# Tuning an antibody Fv against an MpsC domain protein

The target is an MpsC domain-containing protein from Oscillatoriales, annotated as part of a Na+-translocating membrane potential-generating system. The site is a mostly helical surface where glutamines and charged side chains sit among hydrophobic ones.

Target sequence: MKQTNLANAEELICEQIQHIYVQQLEQELSQISCRIFDRILIFVLEGVITPPENLLNQNNHLRLVSQVRSVFDRMIQPKIQDLIEQTLNVTVIDFLCDTTIDTSRTGAIVIFEFQCRRSDLNISDDSNYN

Starting Fv: VH: QVQLQESGPGLVKPSETLSLTCTVSGFDDFFLDIHWVRQAPGKGLEWLGVIRSTGKTTYNTPFTSRLTISVDTSKNQFSLKLSSVTAADTAVYYCAREDHGALLHWGQGTLVTVSS VL: EIVLTQSPDFQSVTPKEKVTITCRASQSVKRFLHWYQQKPDQSPKLLIKHASQLQSGIPSRFSGSGSGTDFTLTINSLEAEDAATYYCQQSYSRQSTFGQGTKLEIK

The two are predicted to dock like this:
């Protein structure tokens, strides 16, 4: 099967994750990495910590910033999960996510019920990507 | 499965406030981003605004001074209020549920006529 | 504001022909471009999301392509039931916008 279908799915997921953060939190991520293999998707988001959260962290309000971050991550995670399920035509059975405040980074491991098949991807093989 | 229904008065007098309700059923509560769109008779679609599941609202710029979109989460009801209406606000008003940017589920629409 | 300009505004077409409708954005919307069909006295119906993702229940004669600023909706073999007005919509910006519409009629 063509590896370009998975690469296209990875690119689409990254693009839409950026859009979720902009639309929901007004936050522009500096980098998004996503890889799909077997029944797993991993992603890493850079620049997730908002300016107010940075201010709280710099002024040693560590419990508060952790609570704020936990709320933000719980609000966003369901949208990312739904995006992945629709794009890959899979069922997510586990979503393991954590954020490192000091480095402004979110990492996640998303586990599917069954392996993602190229014929089940809800994308077109569009060579018009620029 | 997801169903949306607009309701409100079909006739509104000039200078008054247009008030509509969108009732949403058959859905998962925490993923509702609801848009409002209108269509004047014989014209195209005009996007009015959105309320996100986070409670954040965004309005089309010409409407920012007159438009309020809100939600009553206890009733799963979304509201649109447009103040100081004129005949130019006569249109069919739709609510629609977003699916990752696209408007997948639409209500049937309700005609609102602004006339003395 | 991102302006979407559709072309043509109106087209009268013969059944079985290939129809192409274009949508041009005033700035890049990446792939956040969606296509709708609206028949008289009906709500719009989503045909294609994210430029090229055909929605469930939509006939395979419909297809979409493009990214950035230039997008195309194609109807590969027009059916009489495809007589309708077609709209593009971008969701890239915080303020979404629609194109002005393209009306297709059957000759």
């Amino acid at each position: 099967m063509k590896q370009t279908n998975l690469a296209n799915a990875e690119e689409l997921i990254c693009e839409q994750i950026q859009h979720i953060y902009v639309q929901q939190l007004e936050q522009e991520l500096s980098q998004i990495s996503c890889r799909i293999f077997d029944r797993i998707l991993i992603f890493v988001l850079e620049g997730v910590i908002t300016p107010p959260e940075n201010l709280l962290n710099q002024n040693n309000h560590l419990r508060l910033v952790s609570q704020v971050r936990s709320v933000f991550d719980r609000m966003i995670q369901p949208k990312i999960q739904d995006l992945i399920e629709q794009t890959l035509n899979v069922t997510v059975i586990d979503f393991l996510c954590d954020t490192t405040i000091d480095t402004s980074r979110t990492g996640a491991i998303v586990i599917f019920e069954f392996q993602c098949r190229r014929s089940d991807l809800n994308i077109s093989d569009d060579s018009n990507y620029n | 499965q997801v169903q949306l229904q607009e309701s409100g008065p079909g006739l509104v007098k000039p200078s008054e406030t247009l008030s509509l309700t969108c009732t949403v059923s058959g859905f998962d509560d925490f993923f509702l981003d609801i848009h409002w769109v209108r269509q004047a008779p014989g014209k195209g679609l005009e996007w009015l605004g959105v309320i996100r599941s986070t409670g954040k609202t965004t309005y089309n710029t010409p409407f920012t001074s007159r438009l309020t979109i809100s939600v009553d989460t206890s009733k799963n009801q979304f509201s649109l209020k447009l103040s100081s209406v004129t005949a130019a606000d006569t249109a069919v008003y739709y609510c629609a549920r977003e699916d990752h940017g696209a408007l997948l589920h639409w209500g049937q629409g309700t005609l609102v006529t602004v006339s003395s | 504001e991102i302006v979407l300009t559709q072309s043509p505004d109106f087209q009268s077409v013969t059944p079985k022909e290939k129809v192409t409708i274009t949508c041009r954005a005033s700035q890049s919307v990446k792939r956040f471009l969606h296509w709708y069909q609206q028949k008289p006295d009906q709500s719009p119906k989503l045909l294609i999301k994210h430029a090229s993702q055909l929605q469930s229940g939509i006939p395979s004669r419909f297809s979409g392509s493009g990214s950035g600023t230039d997008f195309t909706l194609t109807i590969n073999s027009l059916e009489a039931e495809d007589a309708a007005t077609y709209y593009c919509q971008q969701s890239y910006s915080r303020q979404s916008t629609f194109g002005q519409g393209t009306k297709l009629e059957i000759k």

All structures and outcomes here are computed predictions, untested by experiment. Numbering runs sequentially along each chain, and the antibody's residues are marked heavy or light.

## Round 1: Heavy D to L at position 33

Heavy D33, in CDR-H1, hydrogen-bonds to target Q24 and forms a salt bridge with target K79. With leucine there, the Fv should bind far less avidly than the starting design.

The variant has no reliable bound position. Leucine can make neither polar interaction, so it probably leaves both partners unsatisfied. The aspartate stays.

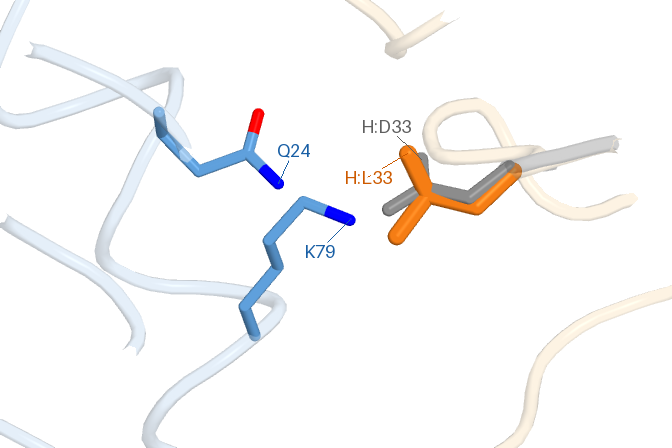
Heavy D to L at position 33, overlaid on the earlier pose, with the old side chain gray, the new one orange, and target Q24 and K79 blue. The close-ups each come from a single predicted structure, whose polar contacts are dashed; the text follows the consensus of the predictions, so the two can differ.

## Round 2: Heavy D to E at position 99

Heavy D99, in CDR-H3, hydrogen-bonds to target Q86 while sitting near the like charge of target D82. Lengthen it to glutamate, and what follows is a predicted impairment of binding.

Heavy E99 remains near that acid but loses the hydrogen bond. Elsewhere, heavy H100 gains contact with target K79, and heavy F31 leaves target P78. The longer side chain seems to keep the repulsion without the compensation, and it is dropped.

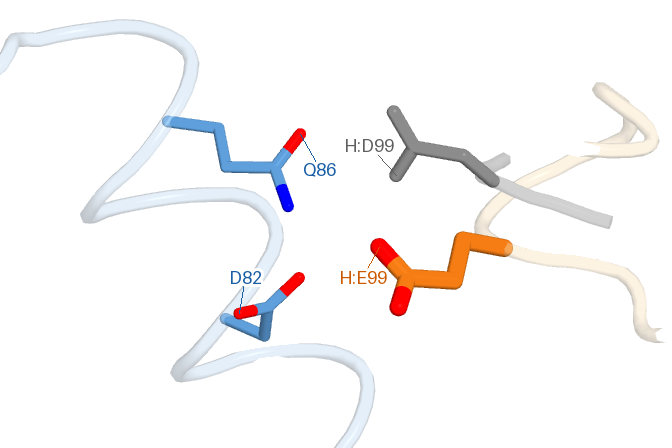
Heavy D to E at position 99, with target D82 and Q86.

## Round 3: Light S to D at position 52

Light S52, in CDR-L2, only grazes target S124. The expected consequence of an aspartate here is essentially preserved binding.

Light D52 finds no lasting partner, which suggests that its charge faces solvent. The starting design remains the best design so far.

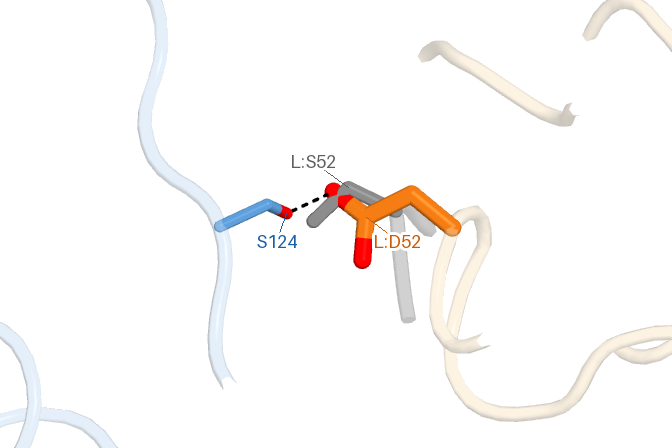
Light S to D at position 52, with target S124.

## Round 4: Heavy D to S at position 99, light R to G at position 31, light Y to H at position 92

Heavy D99 bonds to target Q86, and light R31, in CDR-L1, brushes target E15, S124 and D126. Light Y92, in CDR-L3, hydrogen-bonds through its backbone to target H19. With all three swapped, binding probably deteriorates sharply, according to the prediction.

No dependable pose emerges. Serine may not reach as far as aspartate, and glycine may loosen its loop, but the blame cannot be assigned to any one swap. None is kept.

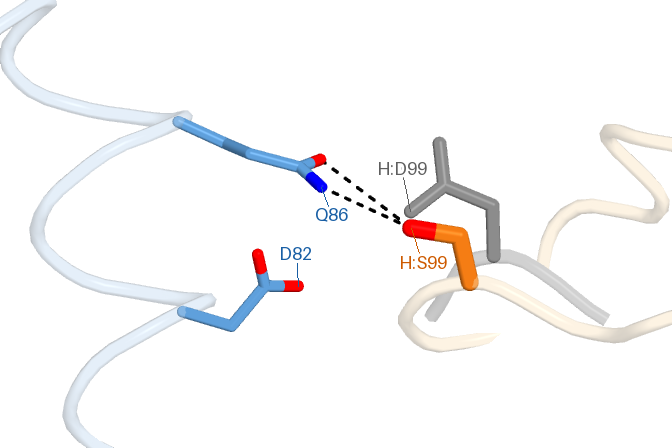
Heavy D to S at position 99, with target D82 and Q86.

## Round 5: Light K to A at position 30

Light K30, in CDR-L1, lies against target E15. Here is how the alanine variant comes out: it is predicted to bind worse.

Light A30 hardly reaches the glutamate. The lysine presumably supplies both contact surface and a favorable charge near that acid, and it stays.

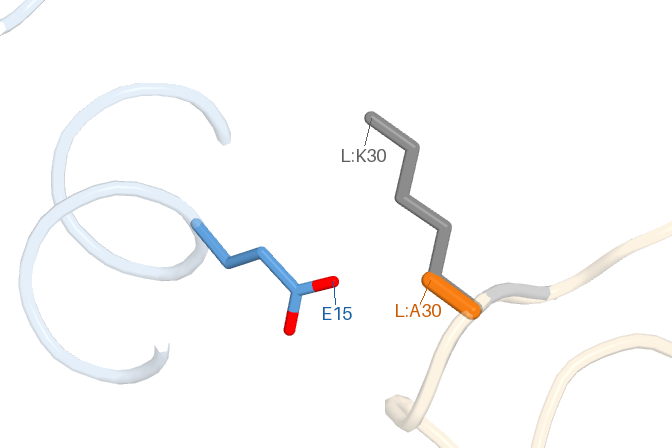
Light K to A at position 30, with target E15.

## Round 6: Light S to K at position 52

Light S52, with its glancing contact to target S124, now becomes lysine. This Fv should bind about as avidly as the best design so far.

Light K52 forms a salt bridge with target D126, but a peripheral ion pair may barely repay the cost of shedding water and ordering the side chain. With neither charge making a difference here, the serine remains.

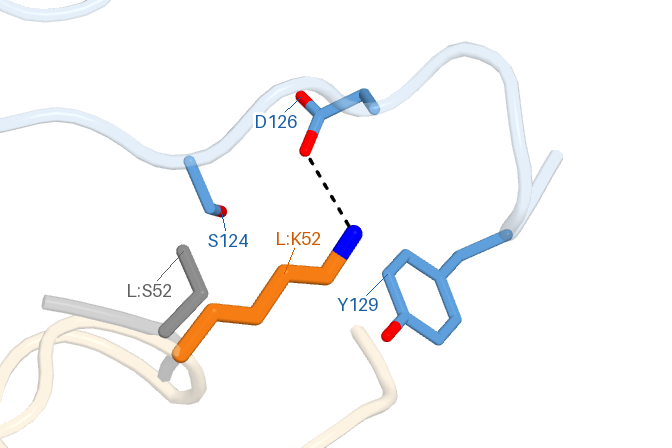
Light S to K at position 52, with target S124, D126 and Y129.

## Round 7: Heavy F to M at position 31

Heavy F31, in CDR-H1, rests on target P78 and K79. Exchange it for methionine, and what follows is an enhancement of computed binding.

Heavy M31 keeps those contacts and also reaches target D82. A flexible, unbranched side chain may follow this helical surface better than a rigid ring does. This becomes the best design so far.

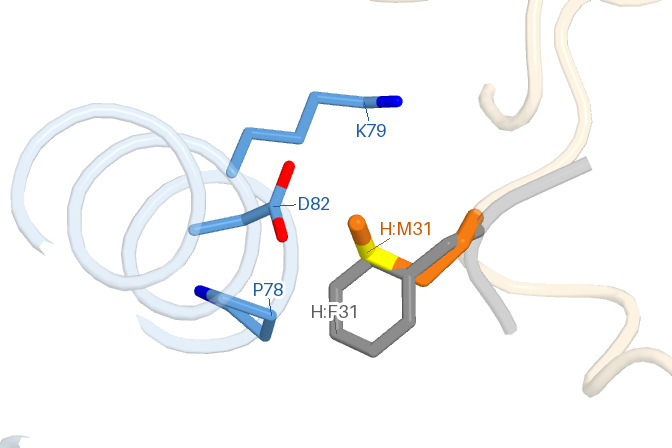
Heavy F to M at position 31, with target P78, K79 and D82.

## Round 8: Heavy S to T at position 53, heavy K to T at position 56, light L to K at position 54

In CDR-H2, heavy S53 hydrogen-bonds to target K79, while heavy K56 lies against target E26 and forms a salt bridge with it. Light L54, in CDR-L2, has no consistent target contact. The modelled consequence of the three swaps is strengthened binding.

Heavy T53 keeps its hydrogen bond and adds packing against target K79. Heavy T56 still touches target E26 but trades the salt bridge for a hydrogen bond to the backbone of target Q24. Light K54 stays clear of the target, and heavy M31 loses target D82. The threonines plausibly fit more snugly, though no swap is tested alone. All three are carried forward.

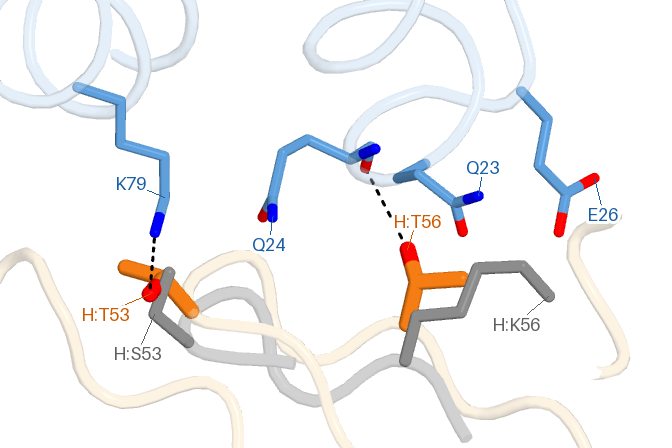
Heavy K to T at position 56 and S to T at position 53, with target Q23, Q24, E26 and K79.

## Round 9: Heavy D to E at position 33

Heavy D33 still links target Q24 and K79. With glutamate in its place, the Fv should bind much less avidly than the best design so far.

Heavy E33 makes the same hydrogen bond and salt bridge, and heavy M31 regains target D82. However, heavy T54 loses its packing against target Q24 and its bond to that residue's backbone. The extra methylene probably displaces the neighboring loop, so length appears to matter as well as charge. The aspartate is retained.

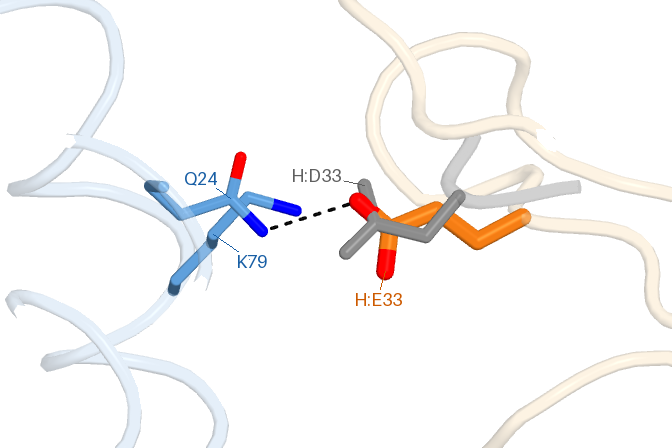
Heavy D to E at position 33, with target Q24 and K79.

## Round 10: Heavy D to N at position 33, heavy T to L at position 53, light R to H at position 31

Heavy D33 and T53 both hold target K79, the former also bonding to target Q24. Light R31 at this stage forms a salt bridge with target E15. For the triple variant, binding is predicted to deteriorate severely.

The complex is too uncertain to read contacts from. Asparagine removes a negative charge, leucine a hydroxyl, and histidine most of a positive charge. Heavy position 33 is a natural suspect given its earlier sensitivity, but any of these could contribute. All are discarded.

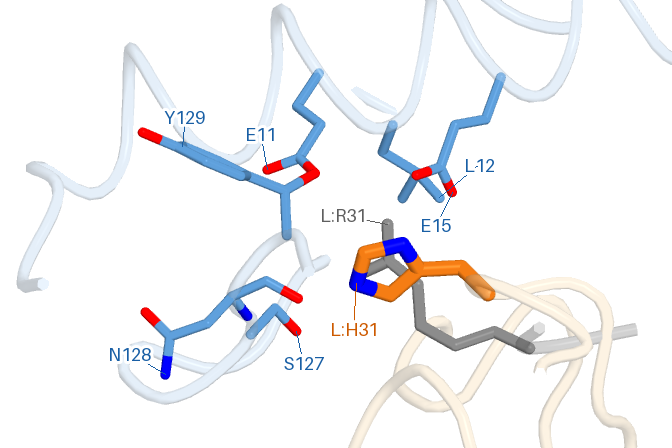
Light R to H at position 31, with nearby target residues including E11, L12 and E15.

## Round 11: Heavy M to F at position 31

In the best design so far, heavy M31 leans on target K79. Restore the original phenylalanine, and the story is this: the Fv is expected to bind worse.

Heavy F31 touches target P78 as well as K79, so the contacts alone do not explain the loss. The result agrees with round 7 and suggests that methionine's advantage does not depend on reaching target D82. Methionine stays.

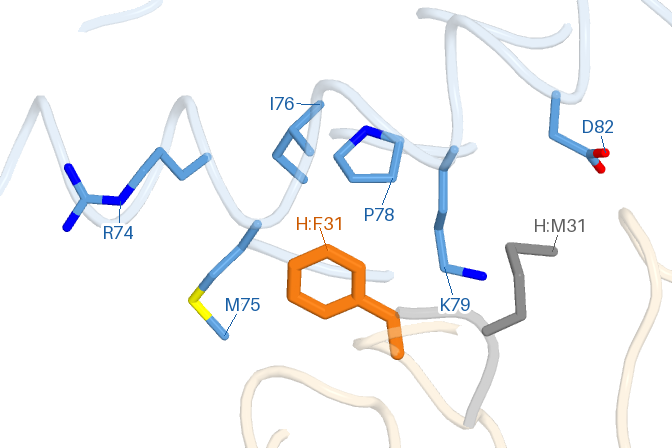
Heavy M to F at position 31, with nearby target residues including P78, K79 and D82.

## Round 12: Heavy T to S at position 56

Heavy T56 bonds to the backbone of target Q24 and sits against target E26. With serine there, the Fv should bind more avidly than the best design so far.

Heavy S56 itself only skims target Q23 and Q24. Elsewhere, heavy R52 gains a hydrogen bond to the backbone of target Q23, light R94 gains one to the backbone of target V22, and heavy M31 shifts from target K79 to D82. A smaller residue may let the arginines settle against the helix end. The serine is carried forward.

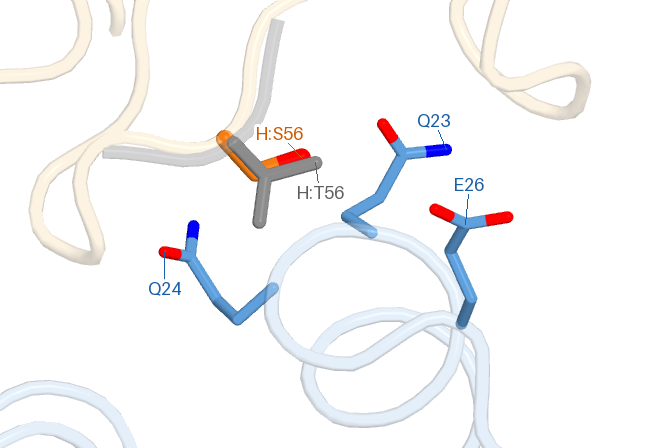
Heavy T to S at position 56, with target Q23, Q24 and E26.

## Round 13: Light H to Q at position 50

Light H50, in CDR-L2, lies against target Q16 and hydrogen-bonds to it. Change it to glutamine, and no net effect on predicted binding follows.

Light Q50 keeps the hydrogen bond without the packing, and heavy M31 slips off target D82. The polar link may be what counts at this position. With nothing gained, histidine remains.

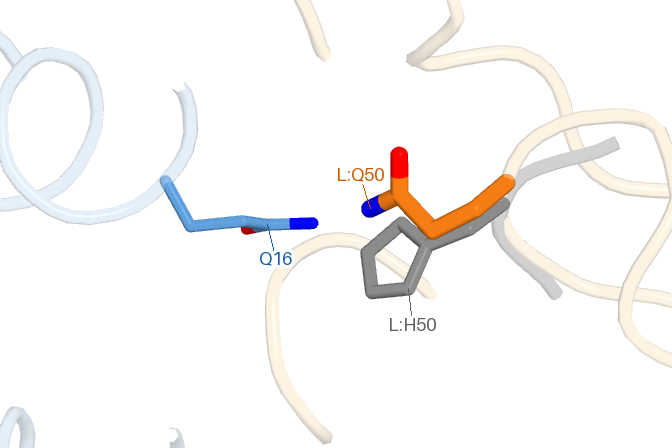
Light H to Q at position 50, with target Q16.

## Round 14: Light R to H at position 94

Light R94, in CDR-L3, bonds to the backbones of target V22 and Q23, forms a salt bridge with target E26, and nestles against each of them. For the histidine variant, binding is expected to deteriorate.

Light H94 keeps the bond to target V22 and still touches V22 and Q23, but loses the Q23 bond and all contact with E26. Heavy M31 regains target K79, and the light Y92 backbone bonds to target H19, apparently without compensating. Histidine likely lacks the reach and charge this spot calls for, and arginine stays.

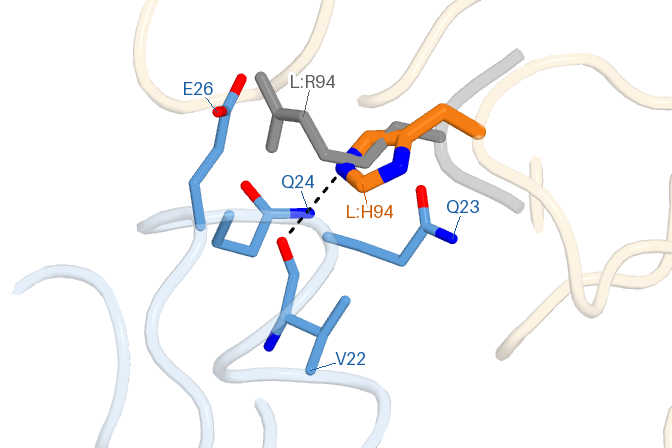
Light R to H at position 94, with target V22, Q23, Q24 and E26.

## Round 15: Light K to Y at position 49

Light K49 is a framework residue that hydrogen-bonds to target Q86. The upshot of a tyrosine here is worse binding in the prediction.

Light Y49 loses that bond and makes only faint contact with target N122, while light Q53 picks up target I123. These peripheral contacts seem a poor exchange for the lysine's hydrogen bond, and the swap is dropped.

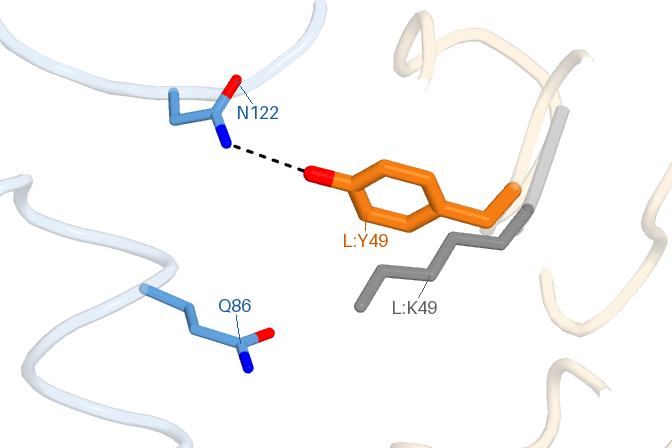
Light K to Y at position 49, with target Q86 and N122.

## The resulting design and what the target wants

The best design overall comes from round 12 and is predicted to bind far better than the start. It carries heavy F to M at position 31, heavy S to T at position 53, heavy K to S at position 56, and light L to K at position 54.

Final Fv: VH: QVQLQESGPGLVKPSETLSLTCTVSGFDDFMLDIHWVRQAPGKGLEWLGVIRTTGSTTYNTPFTSRLTISVDTSKNQFSLKLSSVTAADTAVYYCAREDHGALLHWGQGTLVTVSS VL: EIVLTQSPDFQSVTPKEKVTITCRASQSVKRFLHWYQQKPDQSPKLLIKHASQKQSGIPSRFSGSGSGTDFTLTINSLEAEDAATYYCQQSYSRQSTFGQGTKLEIK

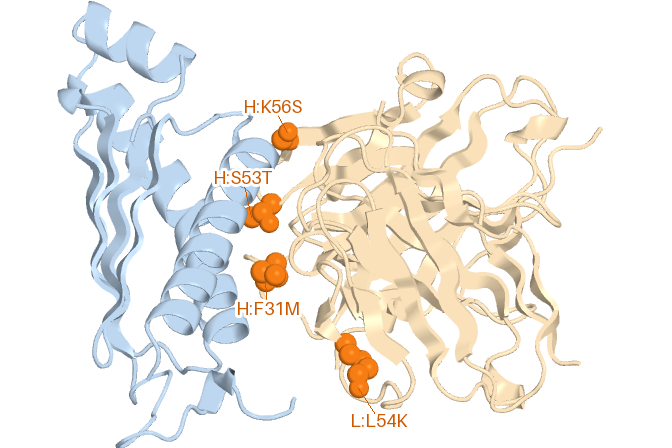
The whole final complex, with the target pale blue, the Fv pale orange, and side chains that differ from the start as orange spheres.

The predictions favor a closely spaced polar core. Heavy position 33 wants aspartate, short and charged, between target Q24 and K79. Light position 94 wants arginine, spanning the backbone of target V22 and Q23 and the charge of E26. Target Q86 is best served by heavy D99 and light K49, and target E15 by light K30. Heavy F30, R52, T54 and H100 and light F32 also line the confidently modelled interface, though none is varied.

Around that core, the predictions favor flexible methionine at heavy position 31 and small serine at heavy position 56. Threonine suits heavy position 53, with the caveat that it arrives alongside other swaps. Light position 50 accepts histidine or glutamine as a partner for target Q16, and charge at light position 52 buys nothing.

For predicted binding, avoid lengthening either heavy-chain aspartate at 33 or 99, putting a hydrophobic residue at heavy 33, restoring the ring at heavy 31, or giving up the long basic side chains at light 30, 49 and 94.